The YkgJ family cysteine cluster protein from a Bacteroidales bacterium posed a problem of mixed chemistry. The site combined a helix, a strand and loops, with aromatic and aliphatic side chains lying among polar and charged ones. A nanobody (VHH) had to cover the greasy patches without leaving polar groups buried and unpaired. No experiments stood behind this work: all structures and binding outcomes were predictions.

Target, possibly one domain of the protein: MEKENALQNYIKMRDEVDAHCARLYALHSSHLNCGEGCDKCCMDFGIFPVEYYSIIEQASKDLTKGQQQTSEMDCPFLVDHRCVIYAARPIICRTQGLPLLFMGEEGWELSACELNFNQFDFGEFHQENTFPQDRYNSRLYLINKEFIETLAGKPYQPTDLIPLRQLFQKYLKH

Starting nanobody: DVQLVESGGGLVQPGGSLRLSCAASESIKSYDLLAWYRQGPGEQRELVAVILFFRFRDYADSVKGRFTISRDNAKNMVYLLMSNLRPEDTAVYYCNRDTGDPWGQGTQVTVSS

Backbone model:
């Protein structure tokens, strides 16, 4: 399998995620308090290797615009309340703030940001107005598993996550 | 940080079964990726089984059909049911939530006639 094909599968999935998110933002616009400049969910997340390499390929020049954070929990690419790699964001950053639906042990479960949907009846959530979180998490895992098999030396296992700070540190200037 | 402690290992004959347990010190979230790894003498640690959410599972080819990973979030537990064990399954077994976390002490599984 070619490295380019595995990365293209990730980009295609990312575009599907963005289309879902755009539809849900439009649908729920009156209940969403998150927008540009909201940074309460910007953390130093661990991301899959396929996402790491995608960010390097798409946004390598923007990686130097990050800053050292005083907390290890804070995302290094949040500068002046803006994400300096916004177009290349990993999947977890794209779905923040939206109502997330996933299959739990006893049935469907719902997760939503406490800042959003303050006056919304949570009983009104269903498959058509929520983000299908477990579906895309499973797809991302499988896409990454394919991607890492294309890398010379097999440097990763399917469960390896790379902290966002590692991207910043790799491109940090003296 | 979630601390994960392995137990349930032991000495077993080929063809036997064991159930490994992994206790978490804090709540396991539904979206956590949970995995079992193993490391044989002089070998690199290898992935054995993964569970994502409650239903998606993935396994190393060498253990497919013989091992089952499961989780019980109410008890903060992850399990590995191993059946039809072979001498090549001899290893220290580790559980982990994210590969950036410190590894626990592991639990020794020895398959020997």
């Amino acid at each position: 399998m070619e490295k380019e094909n595995a990365l293209q599968n990730y980009i295609k999935m990312r575009d599907e995620v963005d289309a879902h998110c755009a539809r849900l933002y439009a649908l729920h616009s009156s209940h969403l308090n998150c927008g540009e400049g909201c940074d309460k969910c910007c953390m130093d997340f661990g991301i899959f290797p396929v996402e790491y390499y995608s960010i390097i390929e798409q946004a390598s020049k923007d990686l130097t615009k990050g800053q050292q954070q005083t907390s290890e929990m804070d995302c290094p690419f949040l500068v002046d309340h803006r994400c300096v790699i916004y177009a290349a964001r990993p999947i977890i950053c794209r779905t923040q703030g939206l109502p997330l639906l996933f299959m739990g042990e006893e049935g469907w479960e719902l997760s939503a940001c406490e800042l959003n949907f303050n006056q919304f009846d949570f009983g009104e959530f269903h498959q058509e107005n929520t983000f299908p979180q477990d579906r895309y998490n499973s797809r991302l895992y499988l896409i990454n598993k394919e991607f890492i098999e294309t890398l010379a030396g097999k440097p990763y296992q399917p469960t390896d996550l790379i902290p966002l700070r590692q991207l910043f540190q790799k491109y940090l200037k003296h | 940080d979630v601390q994960l402690v392995e137990s349930g290992g032991g000495l077993v004959q080929p063809g036997g079964s064991l159930r490994l347990s992994c206790a978490a010190s804090e709540s396991i979230k539904s979206y956590d990726l949970l995995a079992w790894y193993r490391q044989g003498p002089g070998e690199q640690r290898e992935l054995v089984a993964v569970i994502l959410f409650f239903r998606f599972r993935d396994y190393a080819d060498s253990v497919k059909g013989r091992f089952t990973i499961s989780r019980d979030n109410a008890k903060n537990m992850v399990y590995l049911l191993m059946s039809n064990l072979r001498p090549e399954d001899t290893a220290v077994y580790y559980c982990n939530r994210d590969t950036g976390d410190p590894w626990g002490q592991g639990t020794q599984v020895t398959v020997s006639s």

Numbering ran sequentially along each chain, not by an antibody scheme. Each mutant was built on the working design, the best so far, and compared with it. All mutations were in the binder.

## Mutant 1: L52T+F56Y+T99H

In the binder's CDR2, Leu52 lay against target Asn137, and Phe56 against target Tyr141 and Leu142. In CDR3, Thr99 touched target Asp160 and hydrogen-bonded to the Leu161 backbone. Following L52T+F56Y+T99H, the complex was predicted to be less stable. No reliable pose emerged, and no single mutation could be blamed.

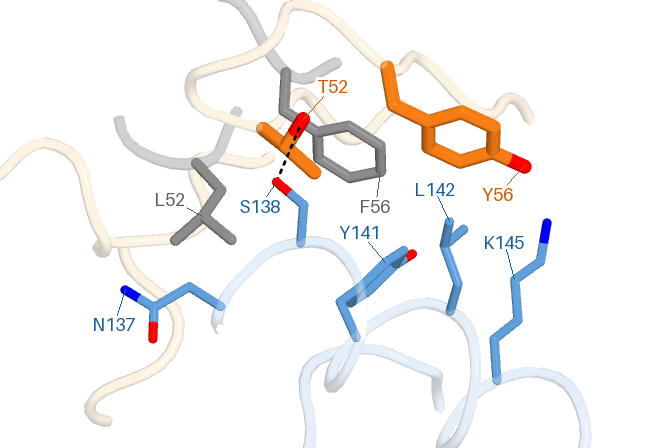
F56Y and L52T near target Asn137, Tyr141 and Leu142, with old side chains gray, new ones orange and target residues blue. The close-ups each come from a single predicted structure, whose polar contacts are dashed; only those that persist from model to model count as bonds in the text.

## Mutant 2: F56Y

F56Y alone added a hydroxyl to the ring that rested on target Tyr141 and Leu142. It seemed unfavorable to predicted binding, and the mutant could not be placed with confidence. The hydroxyl may have been crowded, or shielded from water without gaining a partner.

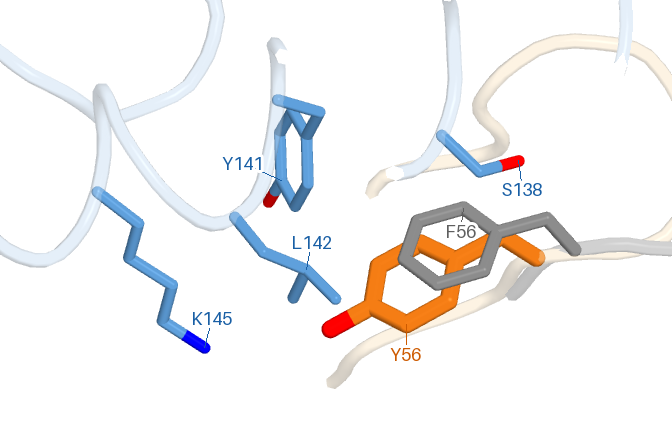
F56Y beside target Ser138, Tyr141, Leu142 and Lys145.

## Mutant 3: L33N

Binder Leu33, in CDR1, touched target Phe48, Tyr141 and Thr159. The binding outlook for L33N was likely negative, with no dependable pose. Asparagine is close to leucine in size, but its polar amide probably suited this largely hydrophobic patch poorly.

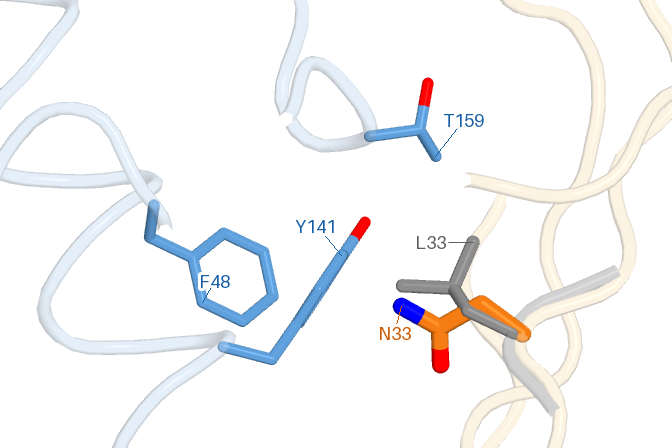
L33N laid onto the earlier design's pose, with target Phe48, Tyr141 and Thr159.

## Mutant 4: D98G

D98G removed the side chain of binder Asp98, which leaned on target Leu161 from CDR3. The mutant was predicted to be a better binder and became the working design. Gly98 formed a backbone-to-backbone hydrogen bond with Leu161. Taking a carboxylate away from a hydrophobic neighbor, while freeing the main chain to approach, plausibly explained the gain.

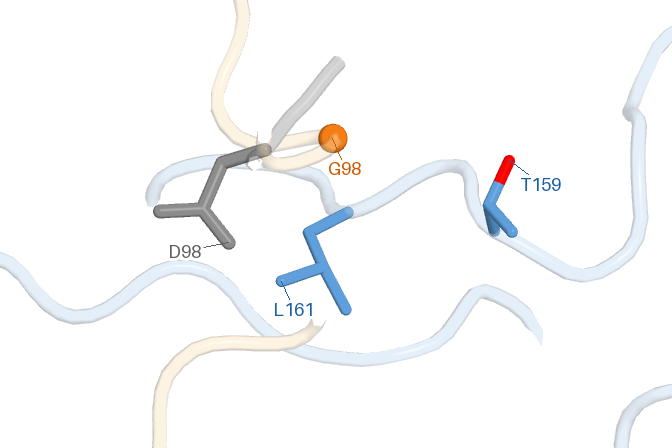
D98G near target Thr159 and Leu161.

## Mutant 5: L52S

Binder Leu52 now rested on target Tyr141. L52S made predicted binding much weaker and left the pose uncertain. A small, polar serine presumably could not replace the leucine's nonpolar contact with the ring.

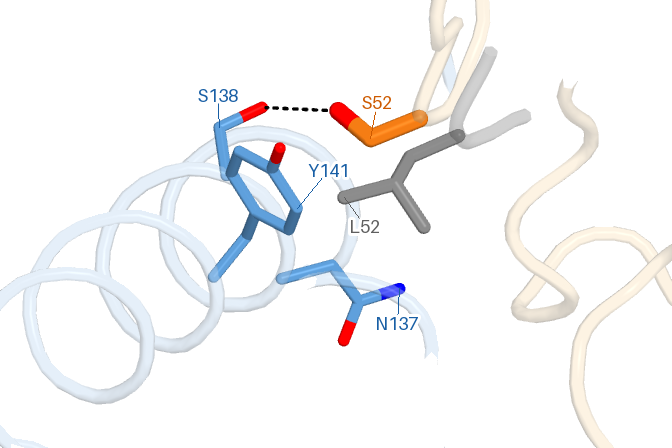
L52S with target Asn137, Ser138 and Tyr141.

## Mutant 6: L33F+V50N+L52N

Binder Leu33 touched target Phe48 and Thr159, Val50 of CDR2 touched target Tyr141 and Thr159, and Leu52 also met Tyr141. Following L33F+V50N+L52N, the modelled complex was far less stable and had no trustworthy pose. Extra bulk at position 33, the new amides beside Tyr141, or both could have been responsible.

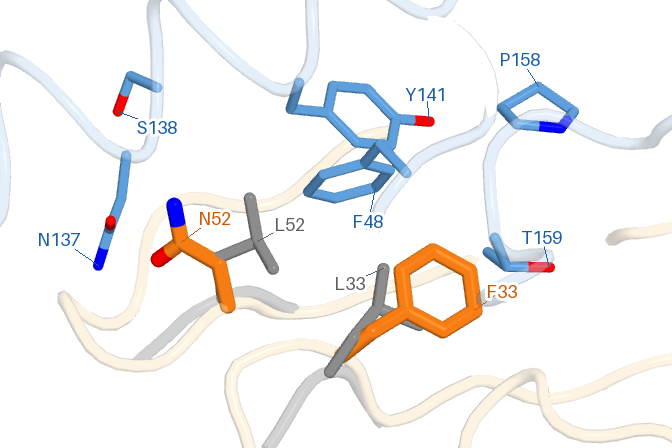
L33F and L52N laid onto the earlier design's pose, near target Phe48, Tyr141 and Thr159.

## Mutant 7: D58Y

Binder Asp58, in CDR2, lay against target Tyr141, hydrogen-bonded to it, and formed a salt bridge with target Lys145. D58Y seemed strongly unfavorable to predicted binding, and no convincing pose was found. Tyrosine could not supply the negative charge and was probably too long to preserve the hydrogen bond.

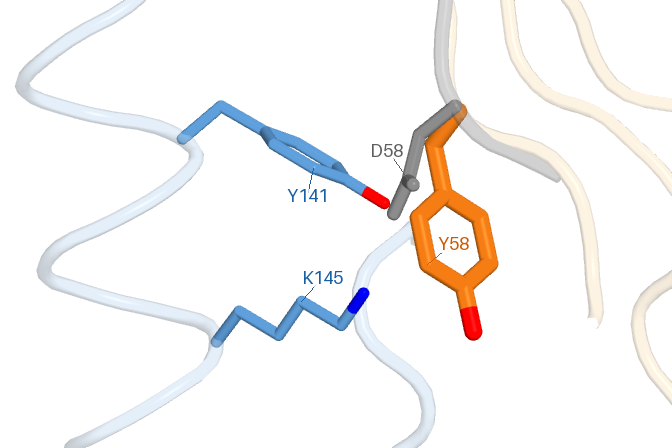
D58Y laid onto the earlier design's pose, with target Tyr141 and Lys145.

## Mutant 8: L33I+L52E

Binder Leu33 met target Phe48 and Thr159, while Leu52 covered target Tyr141. The predicted binding outlook for L33I+L52E was strongly negative, and the pose was unresolved. A charge against Tyr141 was a plausible cause, given the serine result at position 52, but this mutant could not separate its mutations.

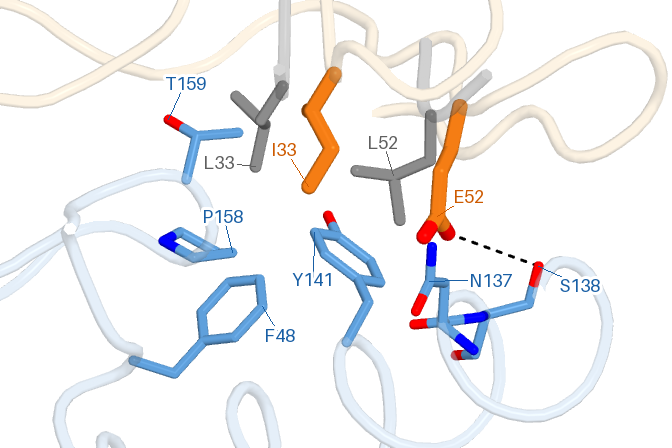
L52E and L33I among target Phe48, Asn137, Tyr141 and Thr159.

## Mutant 9: L33Y

L33Y put a phenol ring where binder Leu33 touched target Phe48 and Thr159. The mutant was likely a poorer binder than the working design, without a credible predicted pose. Aromatic neighbors do not guarantee room for another ring, and tyrosine may have been too large or too polar here.

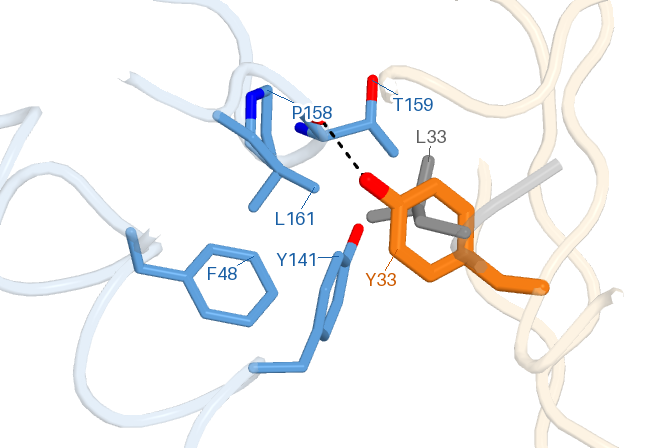
L33Y near target Phe48, Tyr141, Thr159 and Leu161.

## Mutant 10: L33I

L33I alone shifted the branch point of the binder side chain facing target Phe48 and Thr159. It made predicted binding stronger and was carried forward. Ile33 kept those contacts and also reached target Leu161, although binder Leu47 lost its contact with Thr159. With size and hydrophobicity preserved, a better-fitting shape was the likely reason. This also pointed to L52E as the liability in mutant 8.

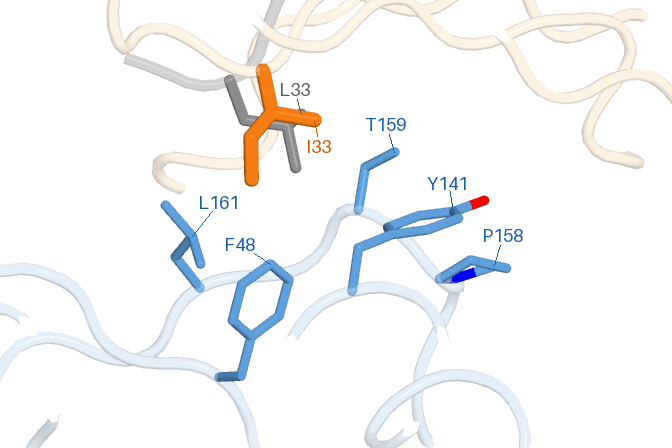
L33I near target Phe48, Tyr141, Thr159 and Leu161.

## Mutant 11: R55E

R55E reversed the charge of binder Arg55, a CDR2 residue lying against target Met103. Following the mutation, the complex was predicted to be about equally stable, and the working design kept arginine. Glu55 still touched Met103, suggesting that this contact depended little on the charged tip.

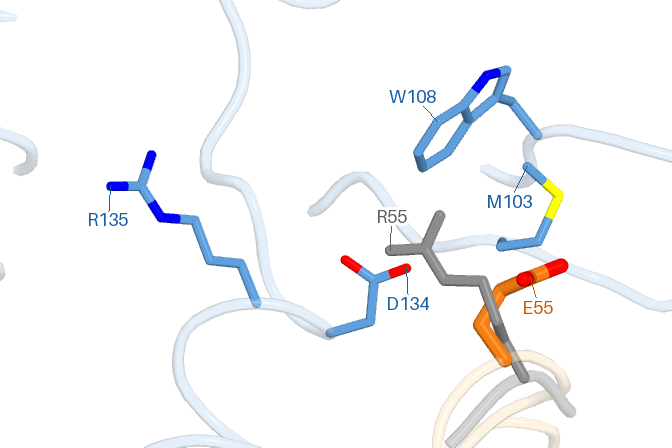
R55E with target Met103, Trp108, Asp134 and Arg135.

## Mutant 12: S30L+D58N

Binder Ser30, in CDR1, touched target Phe102, while Asp58 engaged target Tyr141 and Lys145. S30L+D58N seemed highly unfavorable to predicted binding, and no pose could be trusted. Asparagine keeps aspartate's shape without its charge, so the result fitted a need for the salt bridge, although S30L could also have contributed.

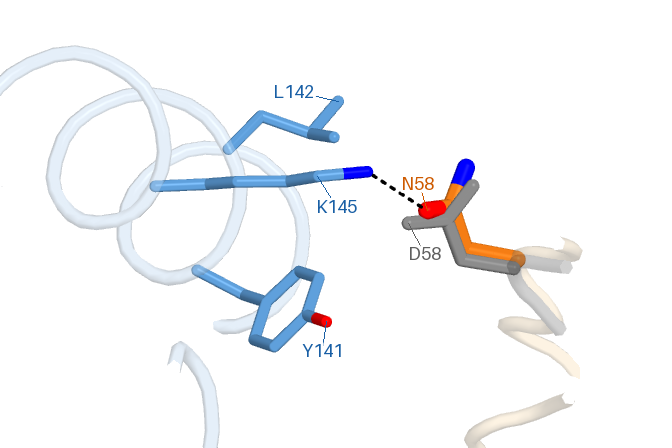
D58N beside target Tyr141, Leu142 and Lys145.

## Mutant 13: T99S

By this stage, binder Thr99 only grazed target Leu161. The binding outlook for T99S was likely neutral, and it was not adopted. Ser99 made the same faint contact, so the threonine methyl apparently contributed little.

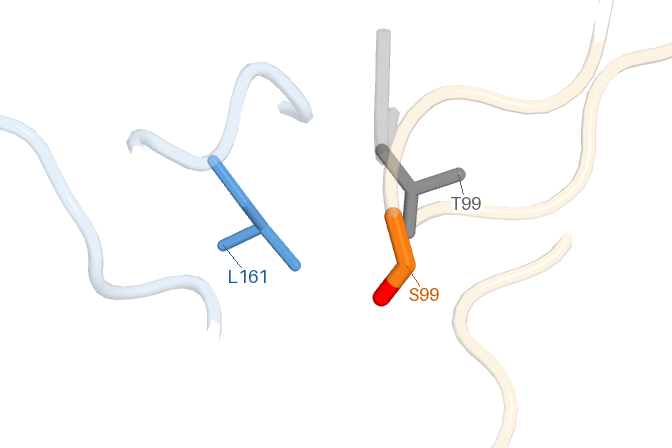
T99S next to target Leu161.

## Mutant 14: F56I

Binder Phe56 spanned Ser138, Tyr141 and Leu142 on the target helix. With F56I, the nanobody was likely a much poorer binder, and its modelled placement was unreliable. Hydrophobicity alone was apparently insufficient. Taken with F56Y, this suggested a surface suited to a flat ring with no polar substituent.

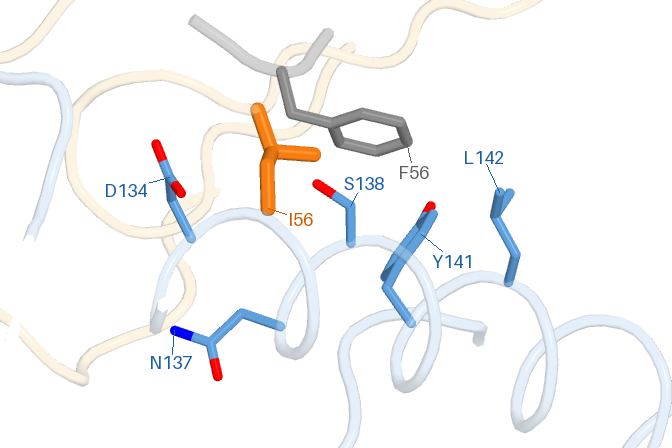
F56I facing target Ser138, Tyr141 and Leu142.

## Mutant 15: G100L+D101G

Neither Gly100 nor Asp101, in the binder's CDR3, had a lasting contact with the target. G100L+D101G made predicted binding stronger, and both mutations entered the working design. Leu100 brushed target Leu161, Pro163 and Gln166, while Gly101 made no persistent contact. These light contacts explained little. Added nonpolar surface, the lost charge or altered loop flexibility might each have helped.

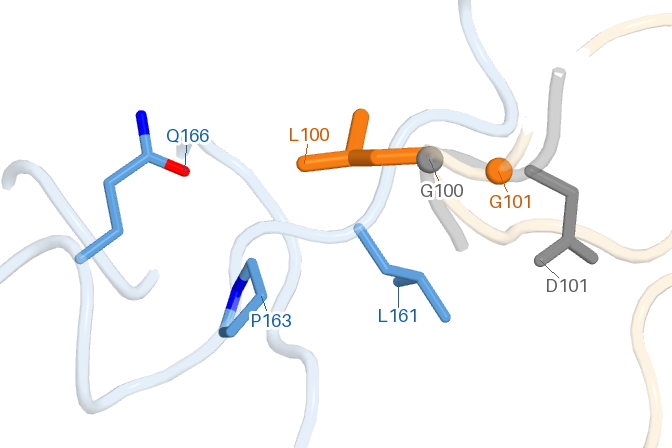
G100L and D101G near target Leu161, Pro163 and Gln166.

## Mutant 16: D32N+F53G+R55E

Binder Asp32, in CDR1, had no regular partner on the target. In CDR2, Phe53 touched target Phe102, Gln133, Asp134 and Asn137, and Arg55 touched target Met103. Following D32N+F53G+R55E, the complex was predicted to be far more stable, and this became the working design.

Asn32 now lay against Asn137 and hydrogen-bonded to it, while Gly53 gave up the ring's contacts. Glu55 touched Met103 and Asp134, despite sharing the latter's negative charge. Removing the ring may have let the new amide reach Asn137. R55E had been neutral alone, which hinted at the other mutations, but neither was isolated.

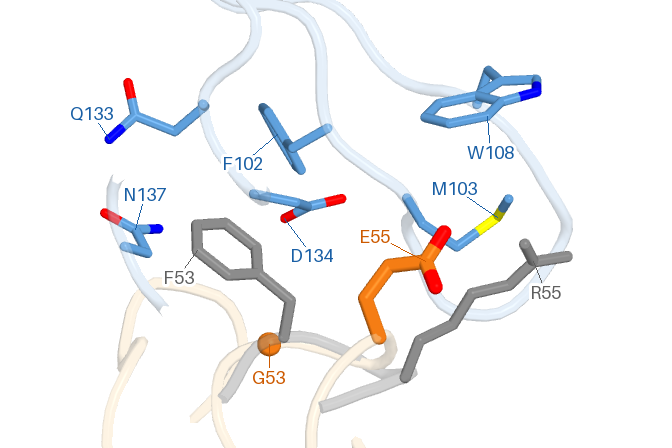
F53G and R55E with target Phe102, Met103, Asp134 and Asn137.

## Mutant 17: I33L+L100E

Binder Ile33 touched target Phe48, Thr159 and Leu161, and Leu100 had settled against target Asp160. I33L+L100E seemed unfavorable to predicted binding and was dropped.

Leu33 no longer reached Leu161, which Glu100 now touched. In the binder framework, Leu47 regained contact with target Thr159 and a backbone hydrogen bond to Gln157, but Tyr37 lost its contact with Gln157 and its bond to the Thr159 backbone. Binder Leu52 also parted from target Ser138. Undoing L33I probably carried a cost, and a carboxylate near Asp160 may have added to it.

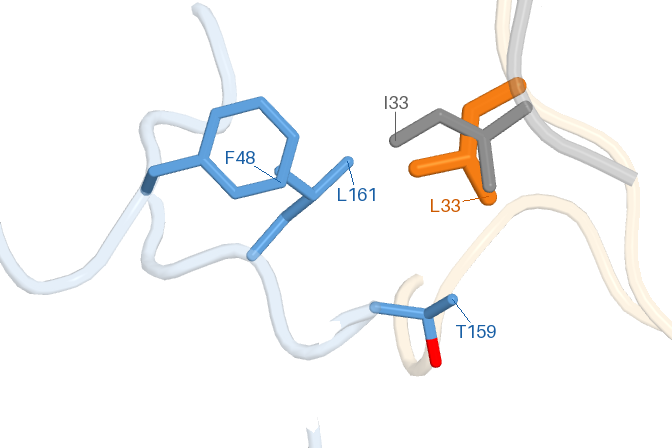
I33L with target Phe48, Thr159 and Leu161.

## Mutant 18: L100P

L100P replaced the binder leucine resting on target Asp160. Its binding outlook was likely negative, so Leu100 stayed. Pro100 only skimmed target Leu161. Proline's shorter reach or its constraint on the backbone could have accounted for the loss.

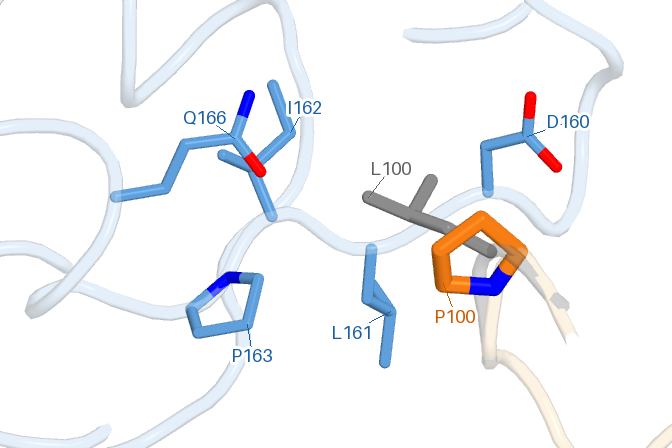
L100P near target Asp160, Leu161, Pro163 and Gln166.

## The final design and the target's preferences

Mutant 16 was the best overall, carrying D32N+L33I+F53G+R55E+D98G+G100L+D101G relative to the start. It was predicted to bind far better than the starting nanobody, with a confidently modelled interface.

Final nanobody: DVQLVESGGGLVQPGGSLRLSCAASESIKSYNILAWYRQGPGEQRELVAVILGFEFRDYADSVKGRFTISRDNAKNMVYLLMSNLRPEDTAVYYCNRGTLGPWGQGTQVTVSS

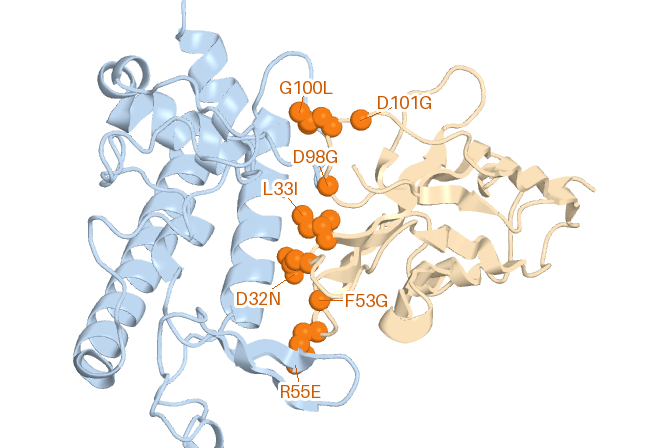
The final complex, with the target pale blue, the binder pale orange and side chains that differ from the start as orange spheres.

The predictions favored close-fitting nonpolar cover around target Tyr141, supplied by binder Val50, Leu52 and Phe56. Beside this cluster they favored aspartate at position 58, pairing with target Tyr141 and Lys145. Against target Phe48, Thr159 and Leu161, they preferred a medium-sized aliphatic residue at position 33, with isoleucine ahead of leucine.

Along the target loop from Gln157 to Leu161, the models favored glycine at binder position 98 for backbone pairing and leucine over proline at 100. Framework residues Tyr37, Arg45 and Leu47 also held this loop, and binder Phe54 lay over target Met103 to Glu105, though none was varied. Asn32, bonded to target Asn137, was favored as part of a set with Gly53 and Glu55, and Gly101 only together with Leu100. Positions 55 and 99 tolerated the single mutations tried.

The predictions argued against polar or charged residues at binder position 52, an amide or a bulky ring at 33, tyrosine or isoleucine at 56, and giving up the carboxylate at 58.